Reading a two-helix binder against an MmcQ-like protein

The target is an MmcQ-like protein, possibly one domain of a longer chain. The binder is a 64-residue minibinder. Structures and outcomes alike are computed: a model judges how well each interface should hold, and nothing here has been measured.

Target sequence: MDIEQVRDYCLQLPGVTEDAPYGPQMVVFRIEGKIFLHLPLEYADPRISIKLPPEEGQELRERYEAVSAAYHLNKRHWNDVLIENRFSEEQIKSWILESYRLVLNGLPKRLREKYSGA

Starting binder sequence: SEEIKKRLHEKLDKASQEAWEEIKKKYPNLDELSSNAIDDAAEKIFERVYKKYYKEFEEEEKNQ

The predicted pose of the binder on its target:
Amino acid sequence: MDIEQVRDYCLQLPGVTEDAPYGPQMVVFRIEGKIFLHLPLEYADPRISIKLPPEEGQELRERYEAVSAAYHLNKRHWNDVLIENRFSEEQIKSWILESYRLVLNGLPKRLREKYSGA
Amino acid sequence: SEEIKKRLHEKLDKASQEAWEEIKKKYPNLDELSSNAIDDAAEKIFERVYKKYYKEFEEEEKNQ
């Protein structure tokens, strides 16, 4: 998967917005204003940062060299994933969707209900 | 180029280090917060610190 495919998939998810709060070198994707994916634009080997349950993130980091604790973010929940030629497109989309759902499920009930089919 | 990207990454490393030092100082009980609370608490600090270092990087590349 490449940077453009990641962007396109994120924007297909319900209620997702894109912005660059940290400067032009990185875009973020949000649901109800909360970031669920960081997409840095400057790496030669493209990657994303996604939020996962701590135990799942630790398991993936032990299993895959292409998954590491987030370099710039809360390392307990955020994971960096190398996306080019490391994983199937379906696997990367599944992790993106999981990050989206994890953040969505942390919202107040009234906001979560807006996306109950997501 | 690879050299420009390398210098950018060095700036982002400094930005990350400075941002996390400020976050830990402002929120000494960080380990007790939920993931969303940590992200919310940190976002303004990340925005300010990363923008500062990116501006510094741009000025240095302009003078190359």

The starting design lays two helices on the target. On helix 1, L8 and H9 rest on the target's E42, L12 touches Q25, and D13, S16 and W20 follow the stretch Y71 to N74. Helix 2 carries acidic residues opposite basic ones: D39 pairs with the target's K51, D40 with K34 and E43 with R30. Further along, F46, E47 and Y50 cover Y22, and Y54 sits on P24 and Q25. In the loop between the helices, the backbone of L33 hydrogen-bonds to R76. Each candidate below changes the parent, meaning the best design so far.

The first candidate carries K5R, near the start of helix 1. It ranks higher than the starting design and becomes the parent. K5 makes only slight contact with the target's E42 and A44, whereas R5 hydrogen-bonds to the backbone of E42. Arginine's larger, hydrogen-bond-rich head group probably helps it hold on here.

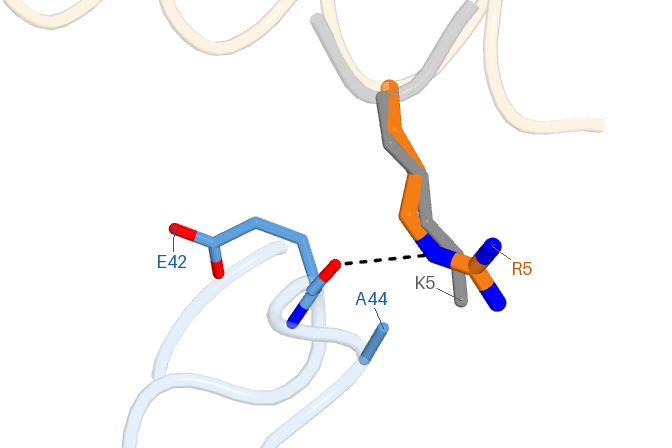
Close-up of K5R, with the old side chain in gray, the new one in orange and the target's E42 and A44 in blue. Dashes in these pictures mark polar contacts in a single prediction; the text counts only contacts that most of the models share.

The next candidate combines D13N on helix 1 with S35A and K51S on helix 2. It is predicted to bind far worse, so the parent stays. N13 keeps the hydrogen bond to the target's Y71, but A35 loses the one S35 makes to the target's K51, as a methyl group must. S51 touches little, much like K51 before it, and I38 loses its contact with N74. The lost polar contact may contribute, but the three substitutions cannot be separated.

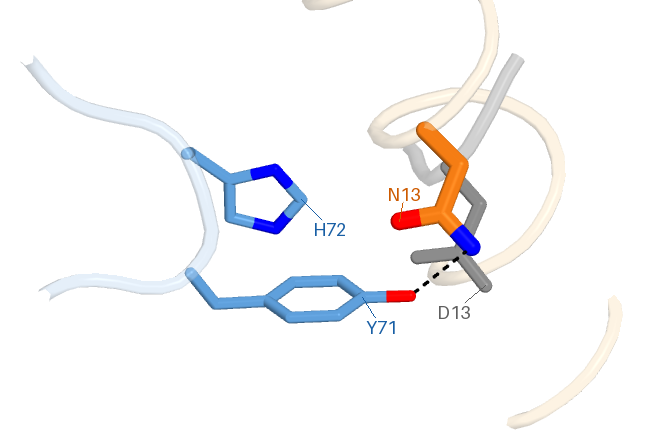
Close-up of D13N, old side chain gray and new one orange, with the target's Y71 and H72 in blue.

L8N is tried alone, in the middle of helix 1. The modelled interaction becomes far weaker, and the parent is kept. L8 rests on the target's E42, while N8 cannot be placed with confidence. A likely reason is that asparagine gives up leucine's greasy bulk.

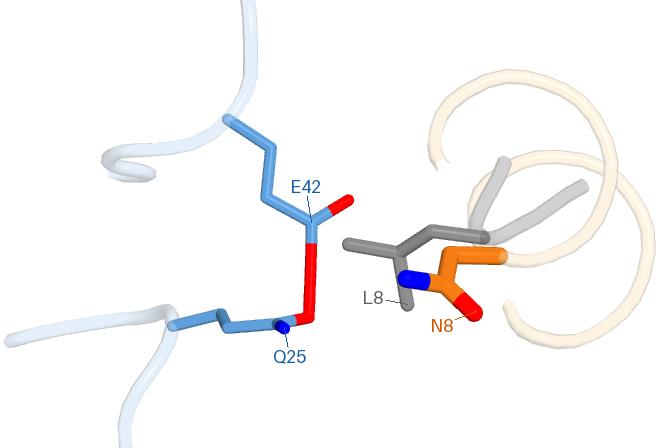
Close-up of L8N, with the target's Q25 and E42 in blue.

Now S34F, in the loop, is paired with N36S, at the start of helix 2. This candidate ranks far lower and is dropped. S34 has no lasting contact with the target, and N36 hydrogen-bonds to the target's K51. Neither new side chain has a reliable position, so the contacts cannot say which substitution does the damage.

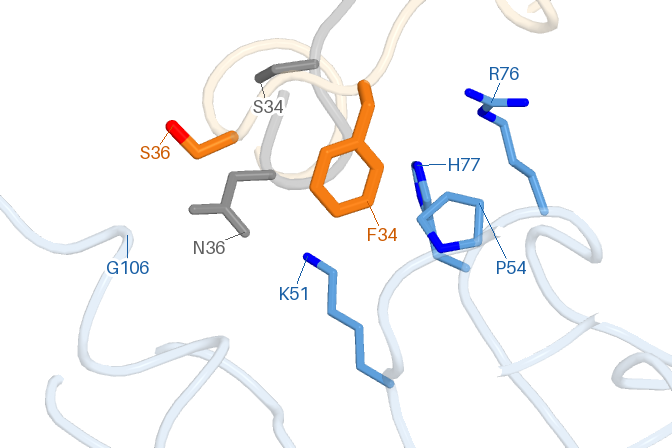
Close-up of S34F and N36S, with the target's K51, P54, R76, H77 and G106 in blue.

Another candidate joins L33F in the loop to D39E and Y54Q on helix 2. Affinity is expected to fall sharply, and the parent remains. In the parent, the backbone of L33 bonds to the target's R76, D39 forms a salt bridge with K51 and a hydrogen bond to W78, and Y54 covers P24 and Q25. None of the three replacements is confidently placed. Glutamate keeps aspartate's charge but is longer, which may not suit this spot; the share owed to each substitution is unknown.

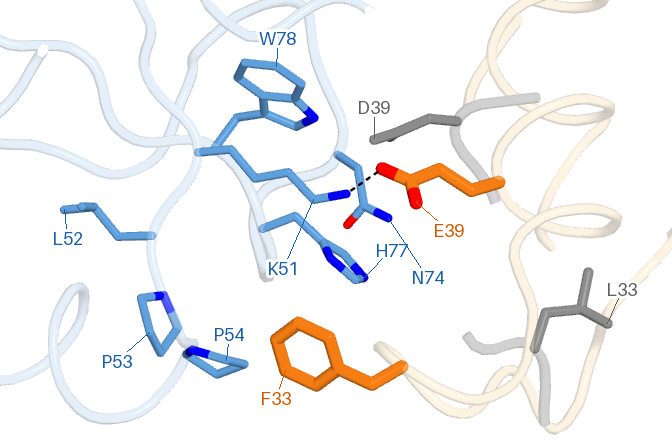
Close-up of D39E and L33F, with the target's K51, L52, P53, P54, N74, H77 and W78 in blue.

E47Q, on helix 2, leaves the predicted binding about level with the parent, which is retained. E47 lies against the target's Y22, and Q47 touches both P21 and Y22. The two side chains are nearly the same size, so the negative charge seems to matter little here.

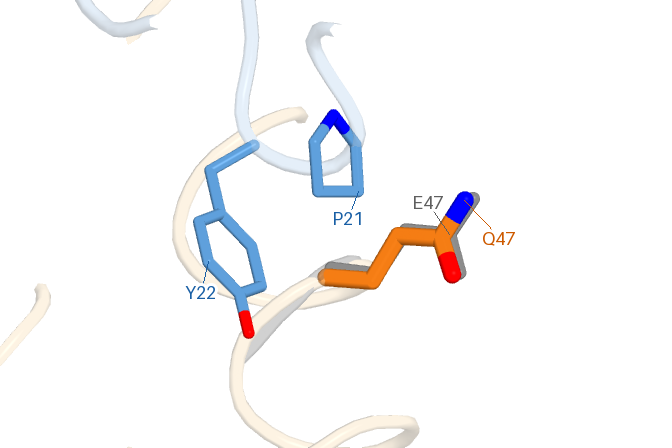
Close-up of E47Q, with the target's P21 and Y22 in blue.

W20Q on helix 1 is combined with S35E and I38N on helix 2. The candidate is predicted to bind far worse and is not carried forward. W20 hydrogen-bonds to the backbone of the target's H72 and covers L73 and N74; Q20 only grazes L73. E35 and N38 hold no lasting contact. The whole binder shifts, giving up contacts with E42 while D13 and D39 pick up hydrogen bonds to H72 and H77. Losing the broad aromatic ring is a plausible cause, though not an isolated one.

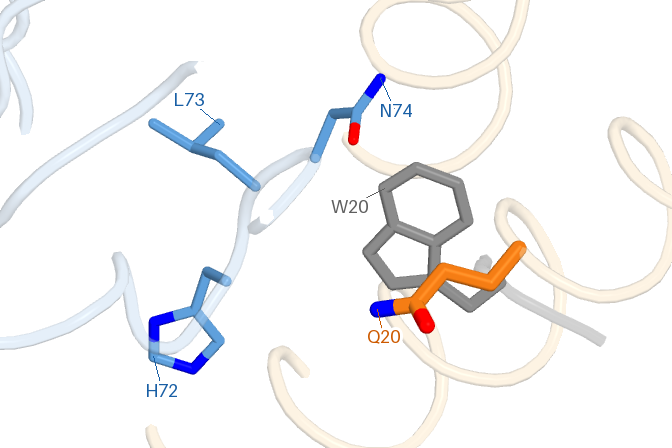
Close-up of W20Q, with the target's H72, L73 and N74 in blue.

N36Q is a single substitution at the start of helix 2. It ranks higher and becomes the new parent. The hydrogen bond to the target's K51 survives, and Q36 also touches K34. Glutamine's extra length probably lets it reach both.

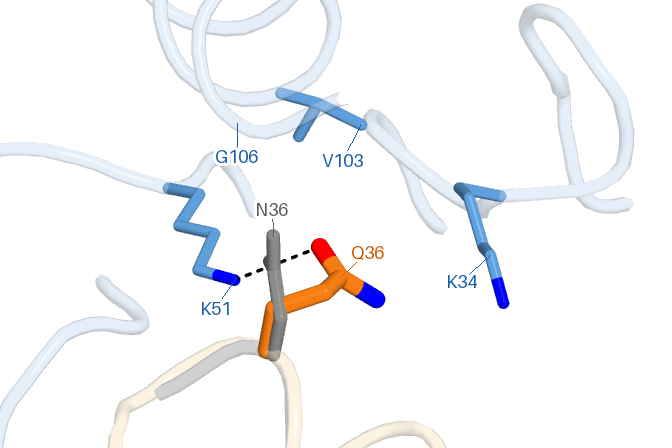
Close-up of N36Q, with the target's K34, K51, V103 and G106 in blue.

D13N returns, this time alone. The predicted strength is essentially unchanged, so the parent stays. N13 still touches the target's Y71 but loses the hydrogen bond, and R5 loses its bond to the backbone of E42. The contacts do not show what offsets these losses.

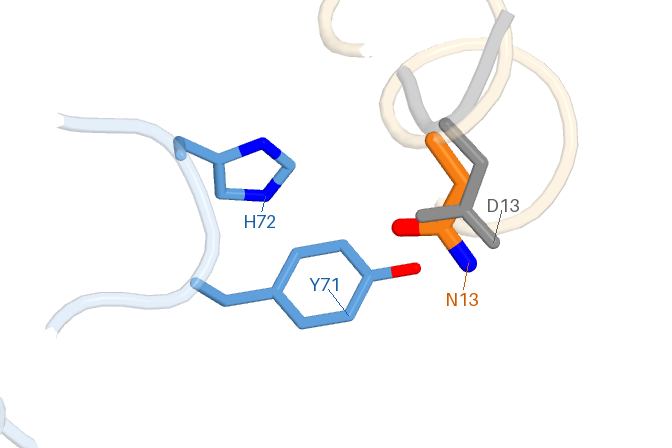
Close-up of D13N made alone, with the target's Y71 and H72 in blue.

The next candidate has L12R on helix 1 with Y50K and Y54W on helix 2. It is predicted to weaken binding, and the parent holds. R12 gains a salt bridge with the target's E42 and a hydrogen bond to the backbone of Q25, and W54 adds G23 to Y54's contacts. K50 stays on Y22 but loses Y50's hydrogen bond to H72. Swapping an aromatic ring for a flexible charged chain may cost more than the new contacts return, but the trial does not isolate it.

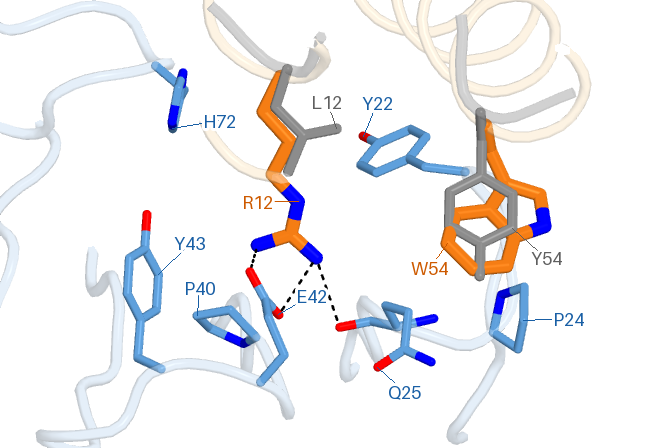
Close-up of L12R and Y54W, with the target's Y22, P24, Q25, P40, E42, Y43 and H72 in blue.

H9Q and L12M on helix 1 come together with F46M on helix 2. The trio is expected to enhance affinity and becomes the parent. Q9 keeps the target's Y43 but leaves E42, M12 stays on Q25, and M46 keeps Y22 while adding L73. Methionine's flexibility may help it touch both residues; the credit belongs to the three together.

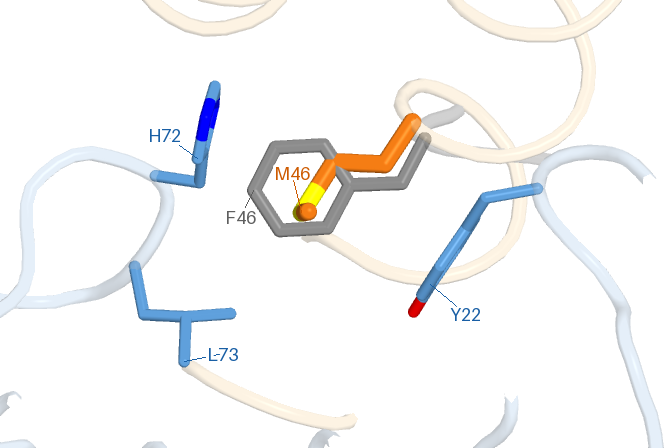
Close-up of F46M, with the target's Y22, H72 and L73 in blue.

E47D shortens the acid on helix 2. The candidate ranks lower and is set aside. D47 still meets the target's Y22 but no longer P21, even though the binder's K51 gains a hydrogen bond to the backbone of P21. The charge is unchanged, so the shorter reach is the likely problem.

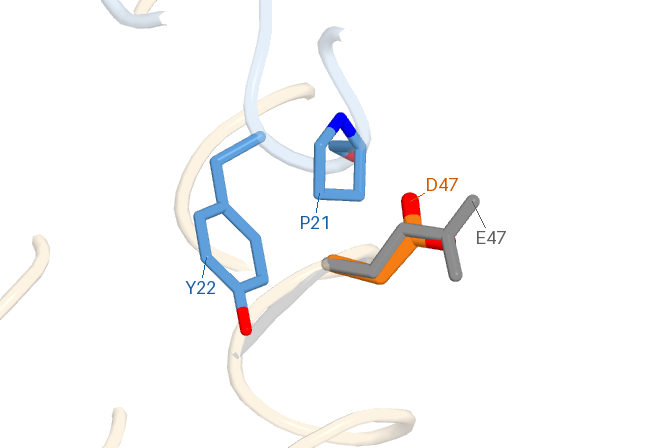
Close-up of E47D, with the target's P21 and Y22 in blue.

L8M and D13E are both on helix 1. Together they leave the modelled interaction about as strong as before, and the parent stays. M8 keeps the target's E42 and adds Q25, while E13 touches Y71 without D13's hydrogen bond. A small gain and a small loss may cancel.

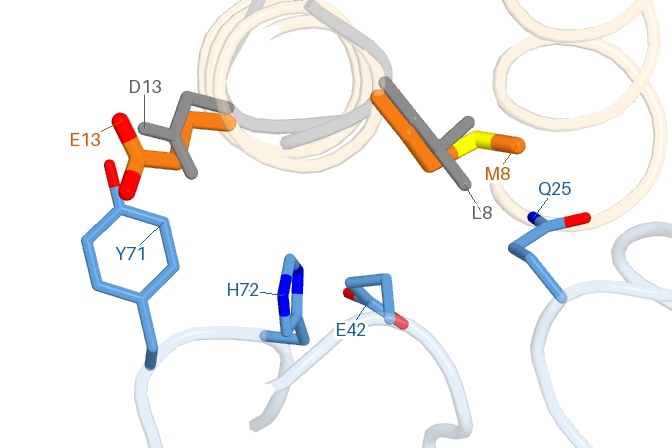
Close-up of L8M and D13E, with the target's Q25, E42, Y71 and H72 in blue.

D13N appears again, now with Y50F on helix 2. This pair is predicted to strengthen binding and becomes the parent. The hydrogen bonds from D13 to the target's Y71 and from Y50 to H72 both go, yet N13 still touches Y71 and F50 still covers Y22 and H72. Elsewhere, L8 reaches Q25, M12 reaches Y43 and Q17 hydrogen-bonds to Y71. The ring's contacts may matter more than its hydroxyl, but the gain belongs to the pair.

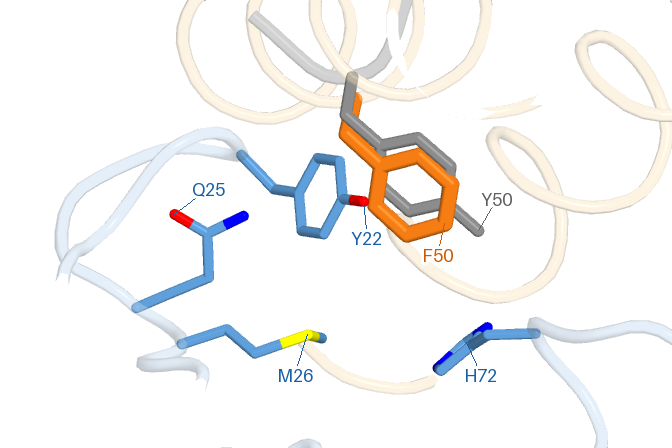
Close-up of Y50F, with the target's Y22, Q25, M26 and H72 in blue.

N13D tests the reverse change in this new parent. It ranks lower, so N13 is kept. D13 touches the target's Y71 as N13 does, but S16 loses its contact with Y71, L8 loses Q25 and M12 loses Y43. With F50 and the other changes in place, the neutral side chain seems to fit better than the charged one.

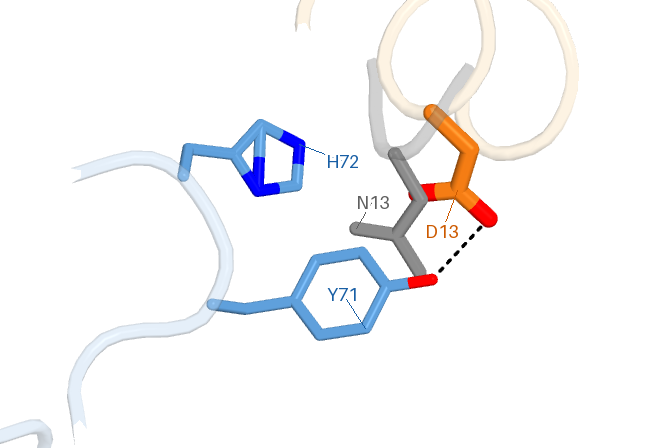
Close-up of N13D, with the target's Y71 and H72 in blue.

L8R on helix 1 is joined by K51I on helix 2. Predicted binding is worse, and the parent is unchanged. R8 gains a salt bridge with the target's E42 but loses Y43, and I51 stays on Y22 as K51 does. R5 and M12 also leave Y43, and Q17 loses its hydrogen bond to Y71. One salt bridge may not repay these losses, though the two substitutions remain entangled.

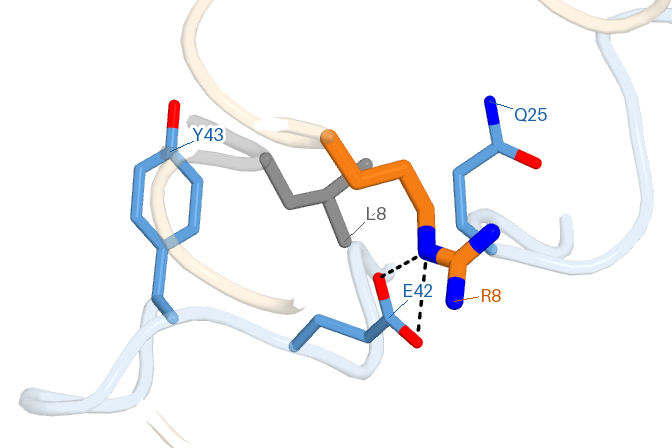
Close-up of L8R, with the target's Q25, E42 and Y43 in blue.

The overall best is therefore the candidate that brought in D13N and Y50F, on top of K5R, N36Q, H9Q, L12M and F46M. It ranks far higher than the starting design.

Final binder sequence: SEEIRKRLQEKMNKASQEAWEEIKKKYPNLDELSSQAIDDAAEKIMERVFKKYYKEFEEEEKNQ

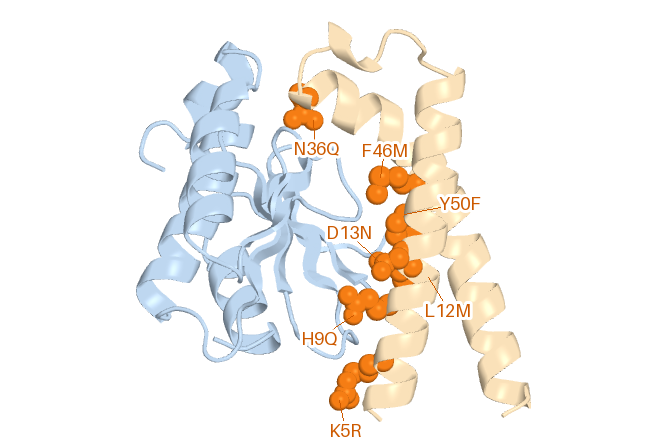
The whole final complex, with the target in pale blue, the binder in pale orange and the side chains that differ from the start as orange spheres.

For this target, the predictions favor a greasy side chain at position 8, against Q25, E42 and Y43: asparagine alone fails there, and arginine does poorly in company. They favor arginine at 5 beside E42, and glutamine at 36, long enough to meet K34 and K51. Position 47 wants glutamate's length more than its charge. At 13, asparagine is the better choice in the final setting, though it made no difference earlier.

Other lessons are less certain because edits came together. Methionine at 12 and 46 and an aromatic ring at 50 belong to improved candidates. W20, S35, I38, D39 and Y54 are best left alone, since every candidate that changed them ranks lower. D40 and E43, facing K34 and R30, were never varied, but their opposite charges make sense to keep. The thing to avoid is trading well-placed contacts for a single new charge or a shorter side chain.